Designing a minibinder against a heme-binding protein

Our target was a heme-binding protein with this sequence: MLVFNKYVQRSKYSRSQRMSVISLSEAQHVIDAGLAQADSAGVLLSISVVDPRGDLIAMARTDGALWRTPPLSRGKALASACFGRSSGEMTDNSQAPFMRALMEQLDGNFIPGQGALPIFRDGVLVGAAGGSGGTSQEDEDAVRAGIESAGLSATA

We began with this 68-residue minibinder: SDVDELERKMEKLLKKPTEKNLKEVVEFVRKKDLYQAFRQLVYDFAKKYPDPKKGKVLLRLYVEVISD

A model of the two together, with the target as the first chain:
Amino acid sequence: MLVFNKYVQRSKYSRSQRMSVISLSEAQHVIDAGLAQADSAGVLLSISVVDPRGDLIAMARTDGALWRTPPLSRGKALASACFGRSSGEMTDNSQAPFMRALMEQLDGNFIPGQGALPIFRDGVLVGAAGGSGGTSQEDEDAVRAGIESAGLSATA
Amino acid sequence: SDVDELERKMEKLLKKPTEKNLKEVVEFVRKKDLYQAFRQLVYDFAKKYPDPKKGKVLLRLYVEVISD
Repeated sequence: MLVFNKYVQRSKYSRSQRMSVISLSEAQHVIDAGLAQADSAGVLLSISVVDPRGDLIAMARTDGALWRTPPLSRGKALASACFGRSSGEMTDNSQAPFMRALMEQLDGNFIPGQGALPIFRDGVLVGAAGGSGGTSQEDEDAVRAGIESAGLSATA
Repeated sequence: SDVDELERKMEKLLKKPTEKNLKEVVEFVRKKDLYQAFRQLVYDFAKKYPDPKKGKVLLRLYVEVISD
């Protein structure tokens, strides 16, 4: 008997096409919780969440955060996604020839400085989040709080 | 391990930056689904090899792996 399977799911056959990605709902949770922590600390931030390719999923700017904070938050998130690492780890290596060449290739949208963290689900990179508007540590603290509140991890 | 082999192939590429060696790294990452390890290794390599010529080879490798 012929089995009809016109919509047979192929996910088990193409691993690269099934890469885990943080959902919009999870990204919004990270942002909401991160901004709440920043608010409790008296810090005005923007937070961006990107997928593992560095494509923007969501961004929010707290009322009164400065106009440059959204693109800075996104640029740090991109840097974190690019290497699956804290963007703070990149501070002392930001002038390496590879890093400068990558920065030029991305037309200034890559910001290798503290304030972003990778997002892992069960050891798998699913995106990254970046913050901007406070000190670099305050930005990272807000992002970490958001990630952990969403039940995700900033470490593999 | 596959990560150790990826690292060896990347070392070989930087020592001898031929098209063959580039393709070998790209194809190994894809075949073994090593994209996460690759992202972390390429950062480590950029730090270990500050030579500008090696930096350009690493950038080309990174673009080839990630853009696909």

At the site, target F83, F98 and L102 offered hydrophobic surface, alongside polar R85 and N93 and accessible backbone at A81, C82 and G84. The binder met them mainly with its third helix, which carried Q36, R39, Q40 and Y43, and its fourth, which carried L58, L59 and Y62.

Every structure and binding effect here was computed rather than measured. A script made each candidate by mutating the best design so far, which I'll call the parent sequence.

Here's the takeaway for our first candidate, R39I/Y62A: predicted binding deteriorated. Binder R39 had hydrogen-bonded to the backbone of target P52 and A81, and binder Y62 to that of C82. Neither new side chain could do so. The binder shifted, both replacements settled against target F4, and binder Q36 lost its bonds to the target backbone. The parent sequence stayed.

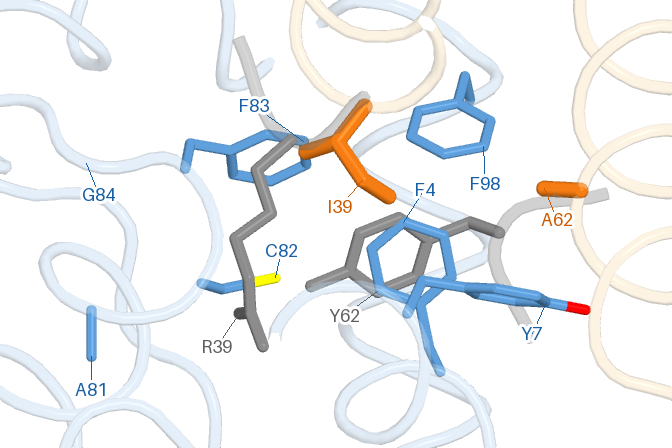
R39I/Y62A near target A81, C82, F83 and F4, with old side chains gray, new ones orange and target residues blue. Only one of the repeated predictions is pictured each time, with dashes for its possible hydrogen bonds; the text counts only contacts that most of the models share.

With R39F/L58V, the modelled complex seemed far more loosely bound. Phenylalanine removed arginine's hydrogen-bonding groups, while valine shortened a side chain that had rested on target F98. The candidate could not be placed reliably, so we can only infer that those losses mattered.

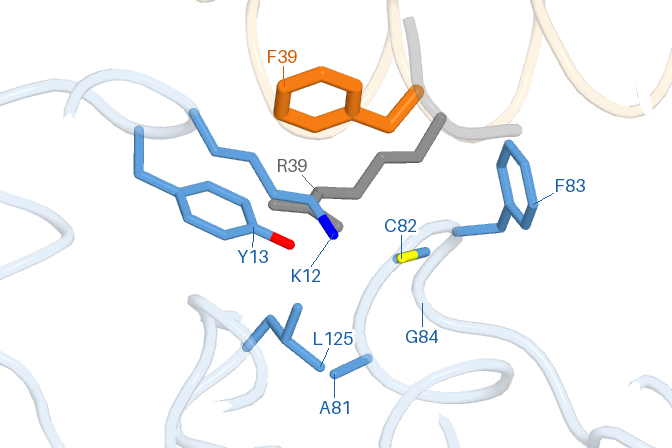
R39F beside target A81, C82, F83 and L125.

When Q36R/D51E/L59E/Y62Q was introduced into the parent sequence, predicted binding was greatly weakened. Binder Q36 had bonded to the backbone of target G123 and L125, while D51 only grazed target P97. Binder L59 and Y62 had both covered target F98, a surface probably ill suited to glutamate and glutamine, but no dependable arrangement emerged to confirm this.

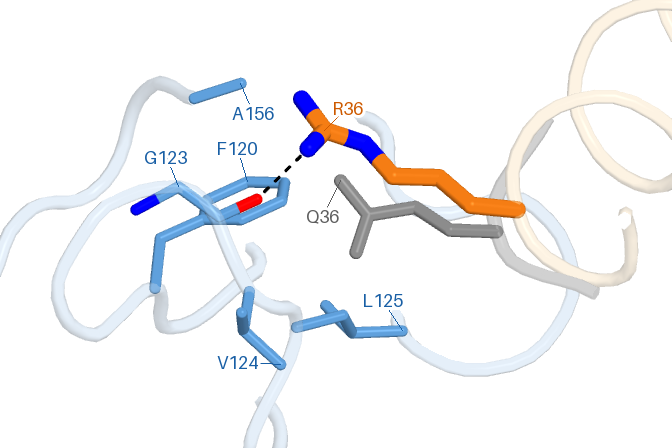
Q36R near target F120, G123, V124 and L125.

For R39M/Y43F/P52A/L58E, the takeaway was that computed binding deteriorated. These mutations removed the backbone-binding arginine, took the hydroxyl off binder Y43, replaced a proline lying against target P97, and put a charge where leucine had met target F98. The new contacts were uncertain, and no single mutation could be blamed.

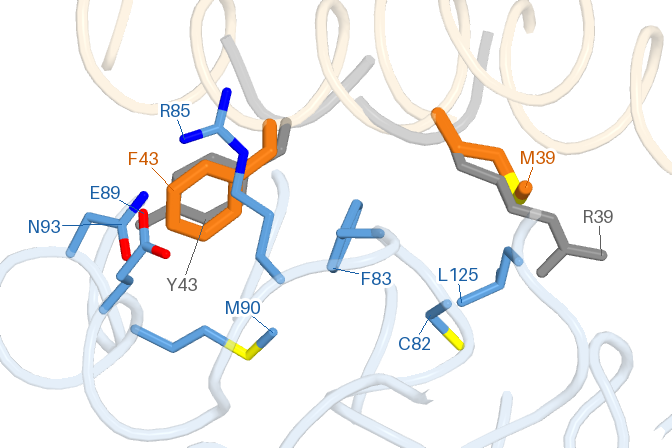
Y43F and R39M among target C82, F83, R85, E89 and M90.

With R30K/Q36T/Y43F/A46S, the predicted complex seemed more tightly bound. Binder T36 gave up contacts with target G123 and V124, but kept the backbone bond to L125 and gained packing against F120, a combination suited to threonine's hydroxyl and methyl groups. Binder F43 lost tyrosine's bond to target E89 while its ring stayed against F83 and M90. Binder S46 remained beside target F98 and added a hydrogen bond to N93. Position 30, on the binder's second helix, made no lasting contact either way. We can't divide the credit, and all four mutations went forward into the new parent sequence.

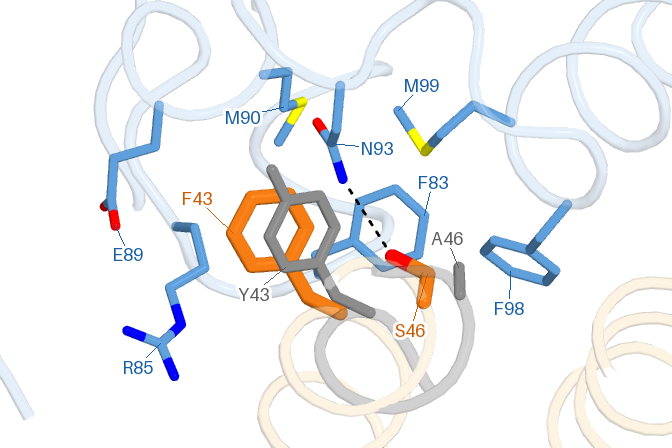
Y43F and A46S with target F83, E89, M90, N93 and F98.

When Q40M/L58F/L59K/I66T went into that parent sequence, predicted binding was weakened. Binder M40 reached target A156 but lost glutamine's bond to the G84 backbone. Binder K59 bonded to target Q105 but gave up leucine's contact with L102. Binder F58 still met target F98, and position 66 stayed off the interface. The new contacts apparently did not repay those lost.

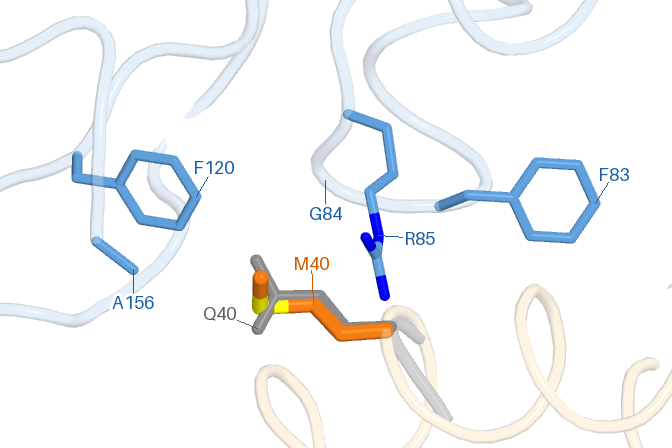
Q40M beside target G84, R85 and A156.

Here's the takeaway for Q40K/V42Y/Y62W/V63F: modelled binding deteriorated sharply. Binder V42 and Y62 had both rested against target F98, and V63 had skimmed target Q105. Enlarging all three may have crowded the interface, and replacing Q40 put its bond to target G84 at risk. Without a trustworthy structure, that remained conjecture.

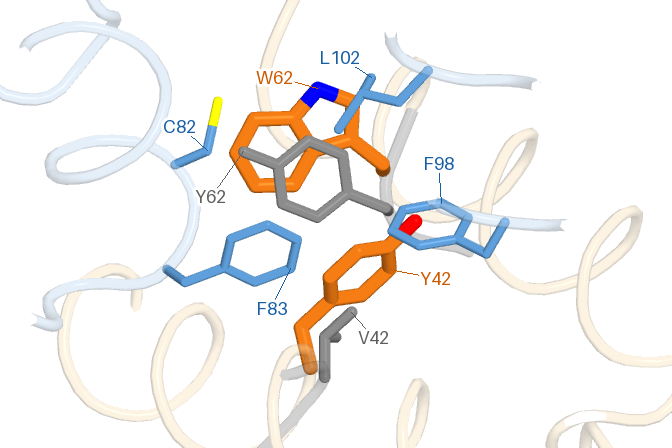
Y62W and V42Y near target C82, F83, F98 and L102.

With R39F/V63T, the computed complex seemed much more loosely bound. Binder position 63 only brushed target Q105, before and after, which pointed to position 39 as the likelier cause. Phenylalanine there still lay against target F83 and L125, but the bonds to the backbone of target P52 and A81 were gone. Arginine can donate several hydrogen bonds to backbone carbonyls, and packing alone appeared to be a poor substitute.

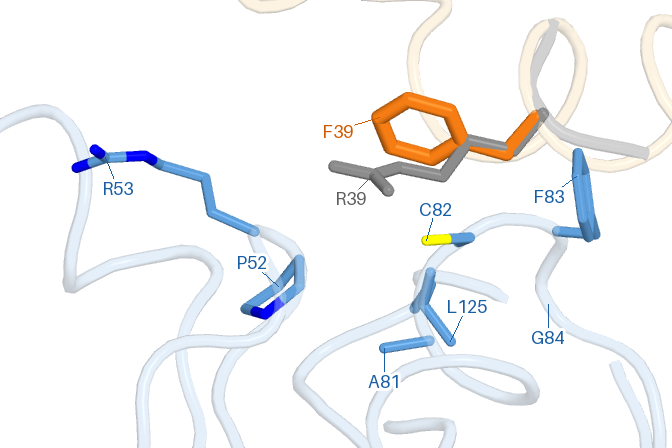
R39F with target P52, A81, F83 and L125.

When D44L/S46A was introduced, predicted binding to the target was severely weakened. Binder L44 still touched target R85, but without aspartate's salt bridge. Binder A46 still touched target F98, but without serine's hydrogen bond to N93. Losing two polar links from the third helix at once plausibly explained the drop, though their shares were unknown.

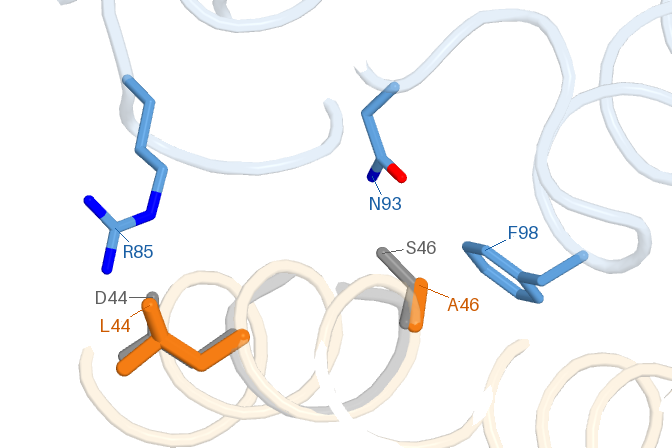
S46A and D44L beside target R85, N93 and F98.

The takeaway for Q40F/V42A/K47Q/Y62F was a decline in expected binding. Binder F40 spread across target F120 and A156 but lost the bond to G84, and the small A42 hardly reached target F98. Binder Q47 met target N93 as lysine had. Binder F62 kept tyrosine's packing but, lacking a hydroxyl, could not bond to the backbone of target C82. Extra hydrophobic contact seemingly failed to cover these losses.

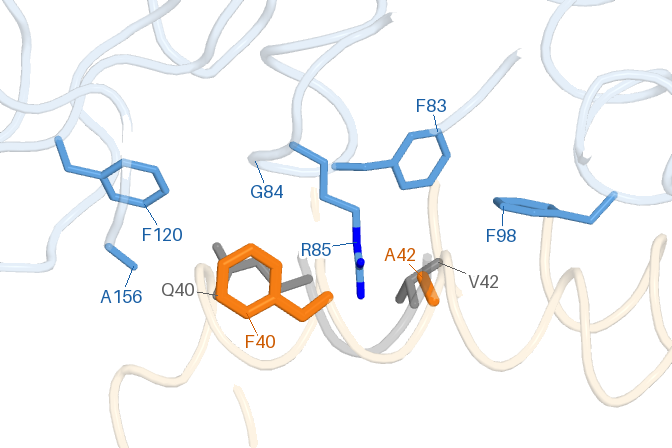
Q40F and V42A among target G84, F98, F120 and A156.

With R39L/F43Y/K47T/Y62N, the modelled complex seemed far more loosely bound, and its geometry was unresolved. Tyrosine at binder position 43 had been accommodated in the starting design, and K47T shortened a residue that had met target N93. I would suspect R39L and Y62N most, since each replaced a long side chain that both reached the target backbone and lay against F83.

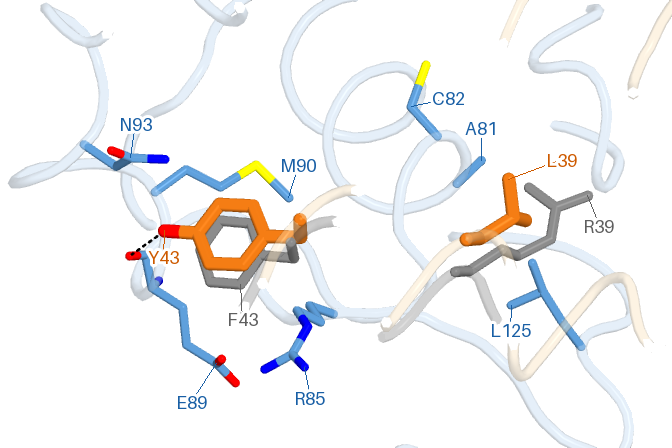
F43Y and R39L near target A81, C82, E89 and M90.

When Q40F/D44N/S46Y/G55S entered the parent sequence, predicted binding was essentially unchanged. The first three mutations cost, respectively, the bond to target G84, the salt bridge to R85 and the bond to N93. In return, binder F40 met target F120 and A156, binder Y46 lay across target N93, A96, F98 and M99, and binder S55 met target P97 and F98. Broader packing may have offset the polar losses, but the candidate was not kept.

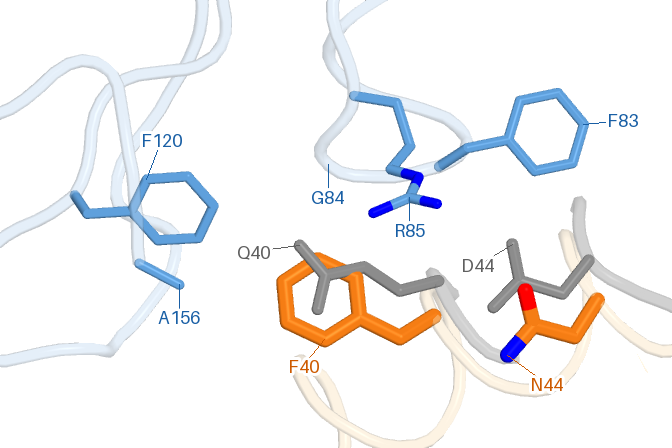
Q40F and D44N beside target G84, R85, F120 and A156.

Here's the takeaway for P50Q/V63N: predicted binding improved. Both original residues had only skimmed the target. In the loop before the binder's fourth helix, the longer Q50 now rested on target A96 and P97. On that helix, N63 offered an amide that hydrogen-bonded to target Q105, as valine's side chain could not. Either or both may have outweighed binder Y62's lost contact with target L102. This candidate became the parent sequence.

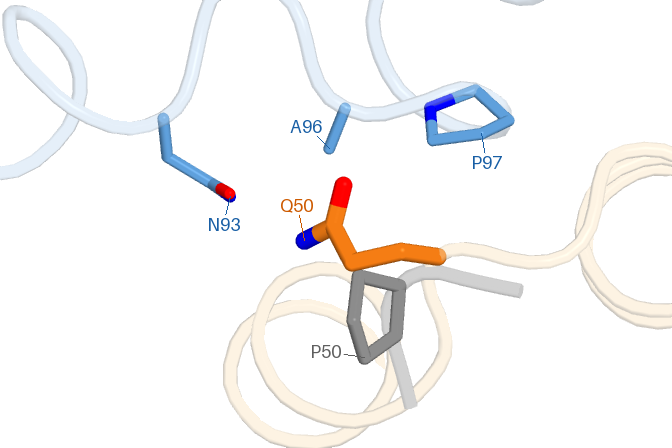
P50Q near target N93, A96 and P97.

With E7K/K31E, the computed complex seemed about as tightly bound as before. These charge reversals sat on the binder's first and second helices, where neither old nor new residues held any steady contact with the target. That probably explained the indifference, and they were not carried forward.

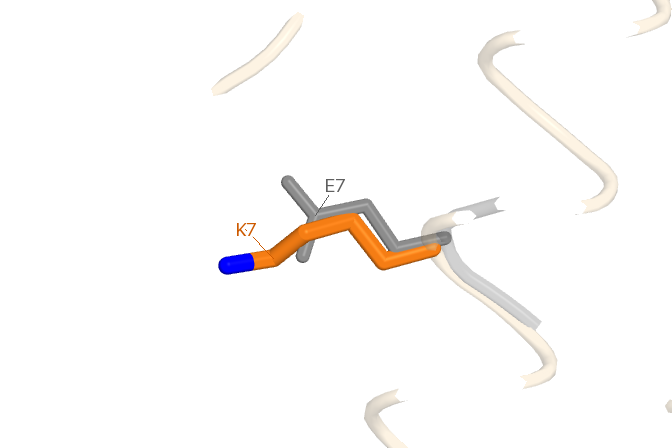
E7K on the binder, with no target residue close enough to draw.

When Q40K/Q50T was introduced, modelled binding was weakened. Binder K40 kept its own backbone's bond to target R85 but lost the bond to G84, and its positive charge may have been unwelcome beside that arginine. The shorter T50 lost target A96 and scarcely reached P97. Binder T36 also lost its contact with target F120 and its bond to L125.

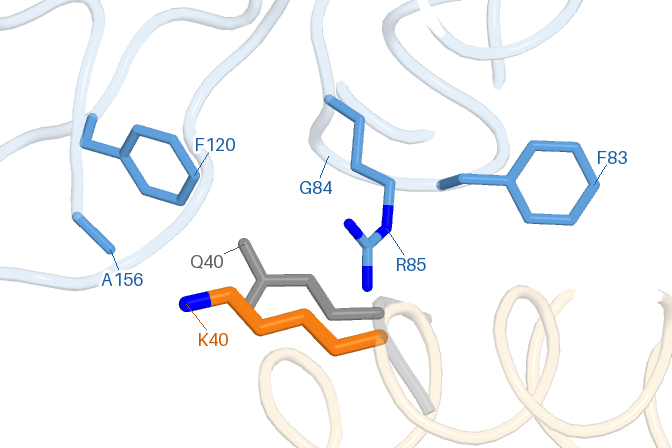
Q40K beside target G84, R85 and F120.

For F43N/I66V, the takeaway was that predicted binding deteriorated. Binder N43 gained hydrogen bonds to target N93 and still touched F83, but lost the ring's packing against R85, E89 and M90. Binder position 66 had no steady contact before or after, so the missing aromatic ring was the likelier cause.

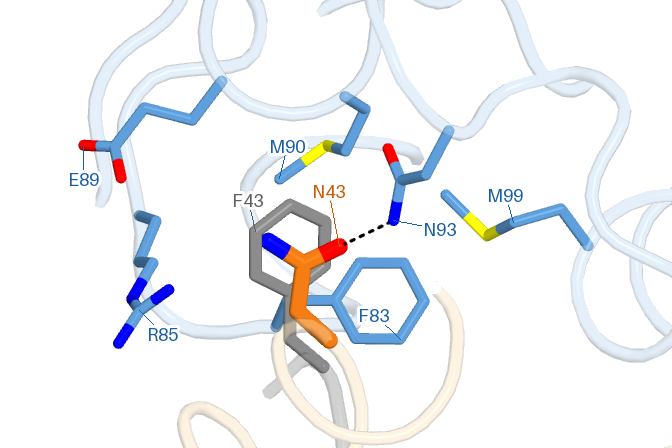
F43N among target F83, R85, E89, M90 and N93.

The best design combined R30K/Q36T/Y43F/A46S with P50Q/V63N and was predicted to bind far better than the starting design. Its sequence was: SDVDELERKMEKLLKKPTEKNLKEVVEFVKKKDLYTAFRQLVFDFSKKYQDPKKGKVLLRLYNEVISD

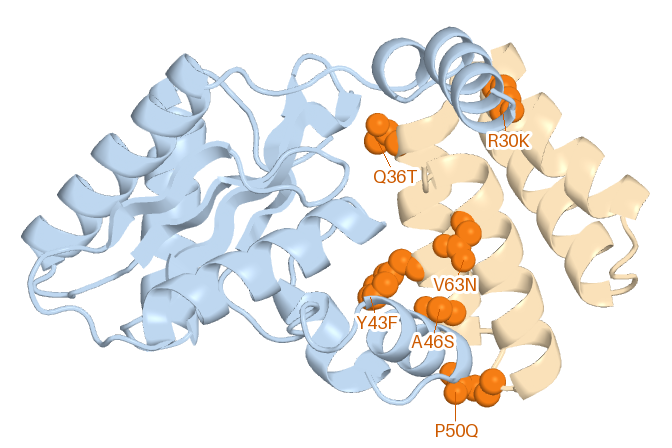
The final complex, with the target pale blue, the binder pale orange and side chains that differ from the start as orange spheres.

So what did this target want? The predictions favored binder side chains that bonded to its backbone: arginine at 39 for target P52, A81 and C82, glutamine at 40 for G84, tyrosine at 62 for C82, and threonine at 36 for L125. Every candidate that replaced binder R39 or Y62 fared worse, although no mutation was tested alone.

They also favored hydrophobic cover, with phenylalanine at binder position 43 against target F83 and M90, and valine at 42 and leucines at 58 and 59 around target F98. Polar partners completed the preferred interface: binder D44 with target R85, S46 with target N93, N63 with target Q105, and the untested D68 with target R53, while binder Q50 reached target A96 and P97.

The predictions argued against hydrophobic replacements for binder R39, a small polar residue at 43, charges at 58 or 59, and several bulkier residues at once near target F98. They also discouraged giving up the polar links at binder positions 44 and 46 together, a loss tolerated only in a candidate that gained broad new packing.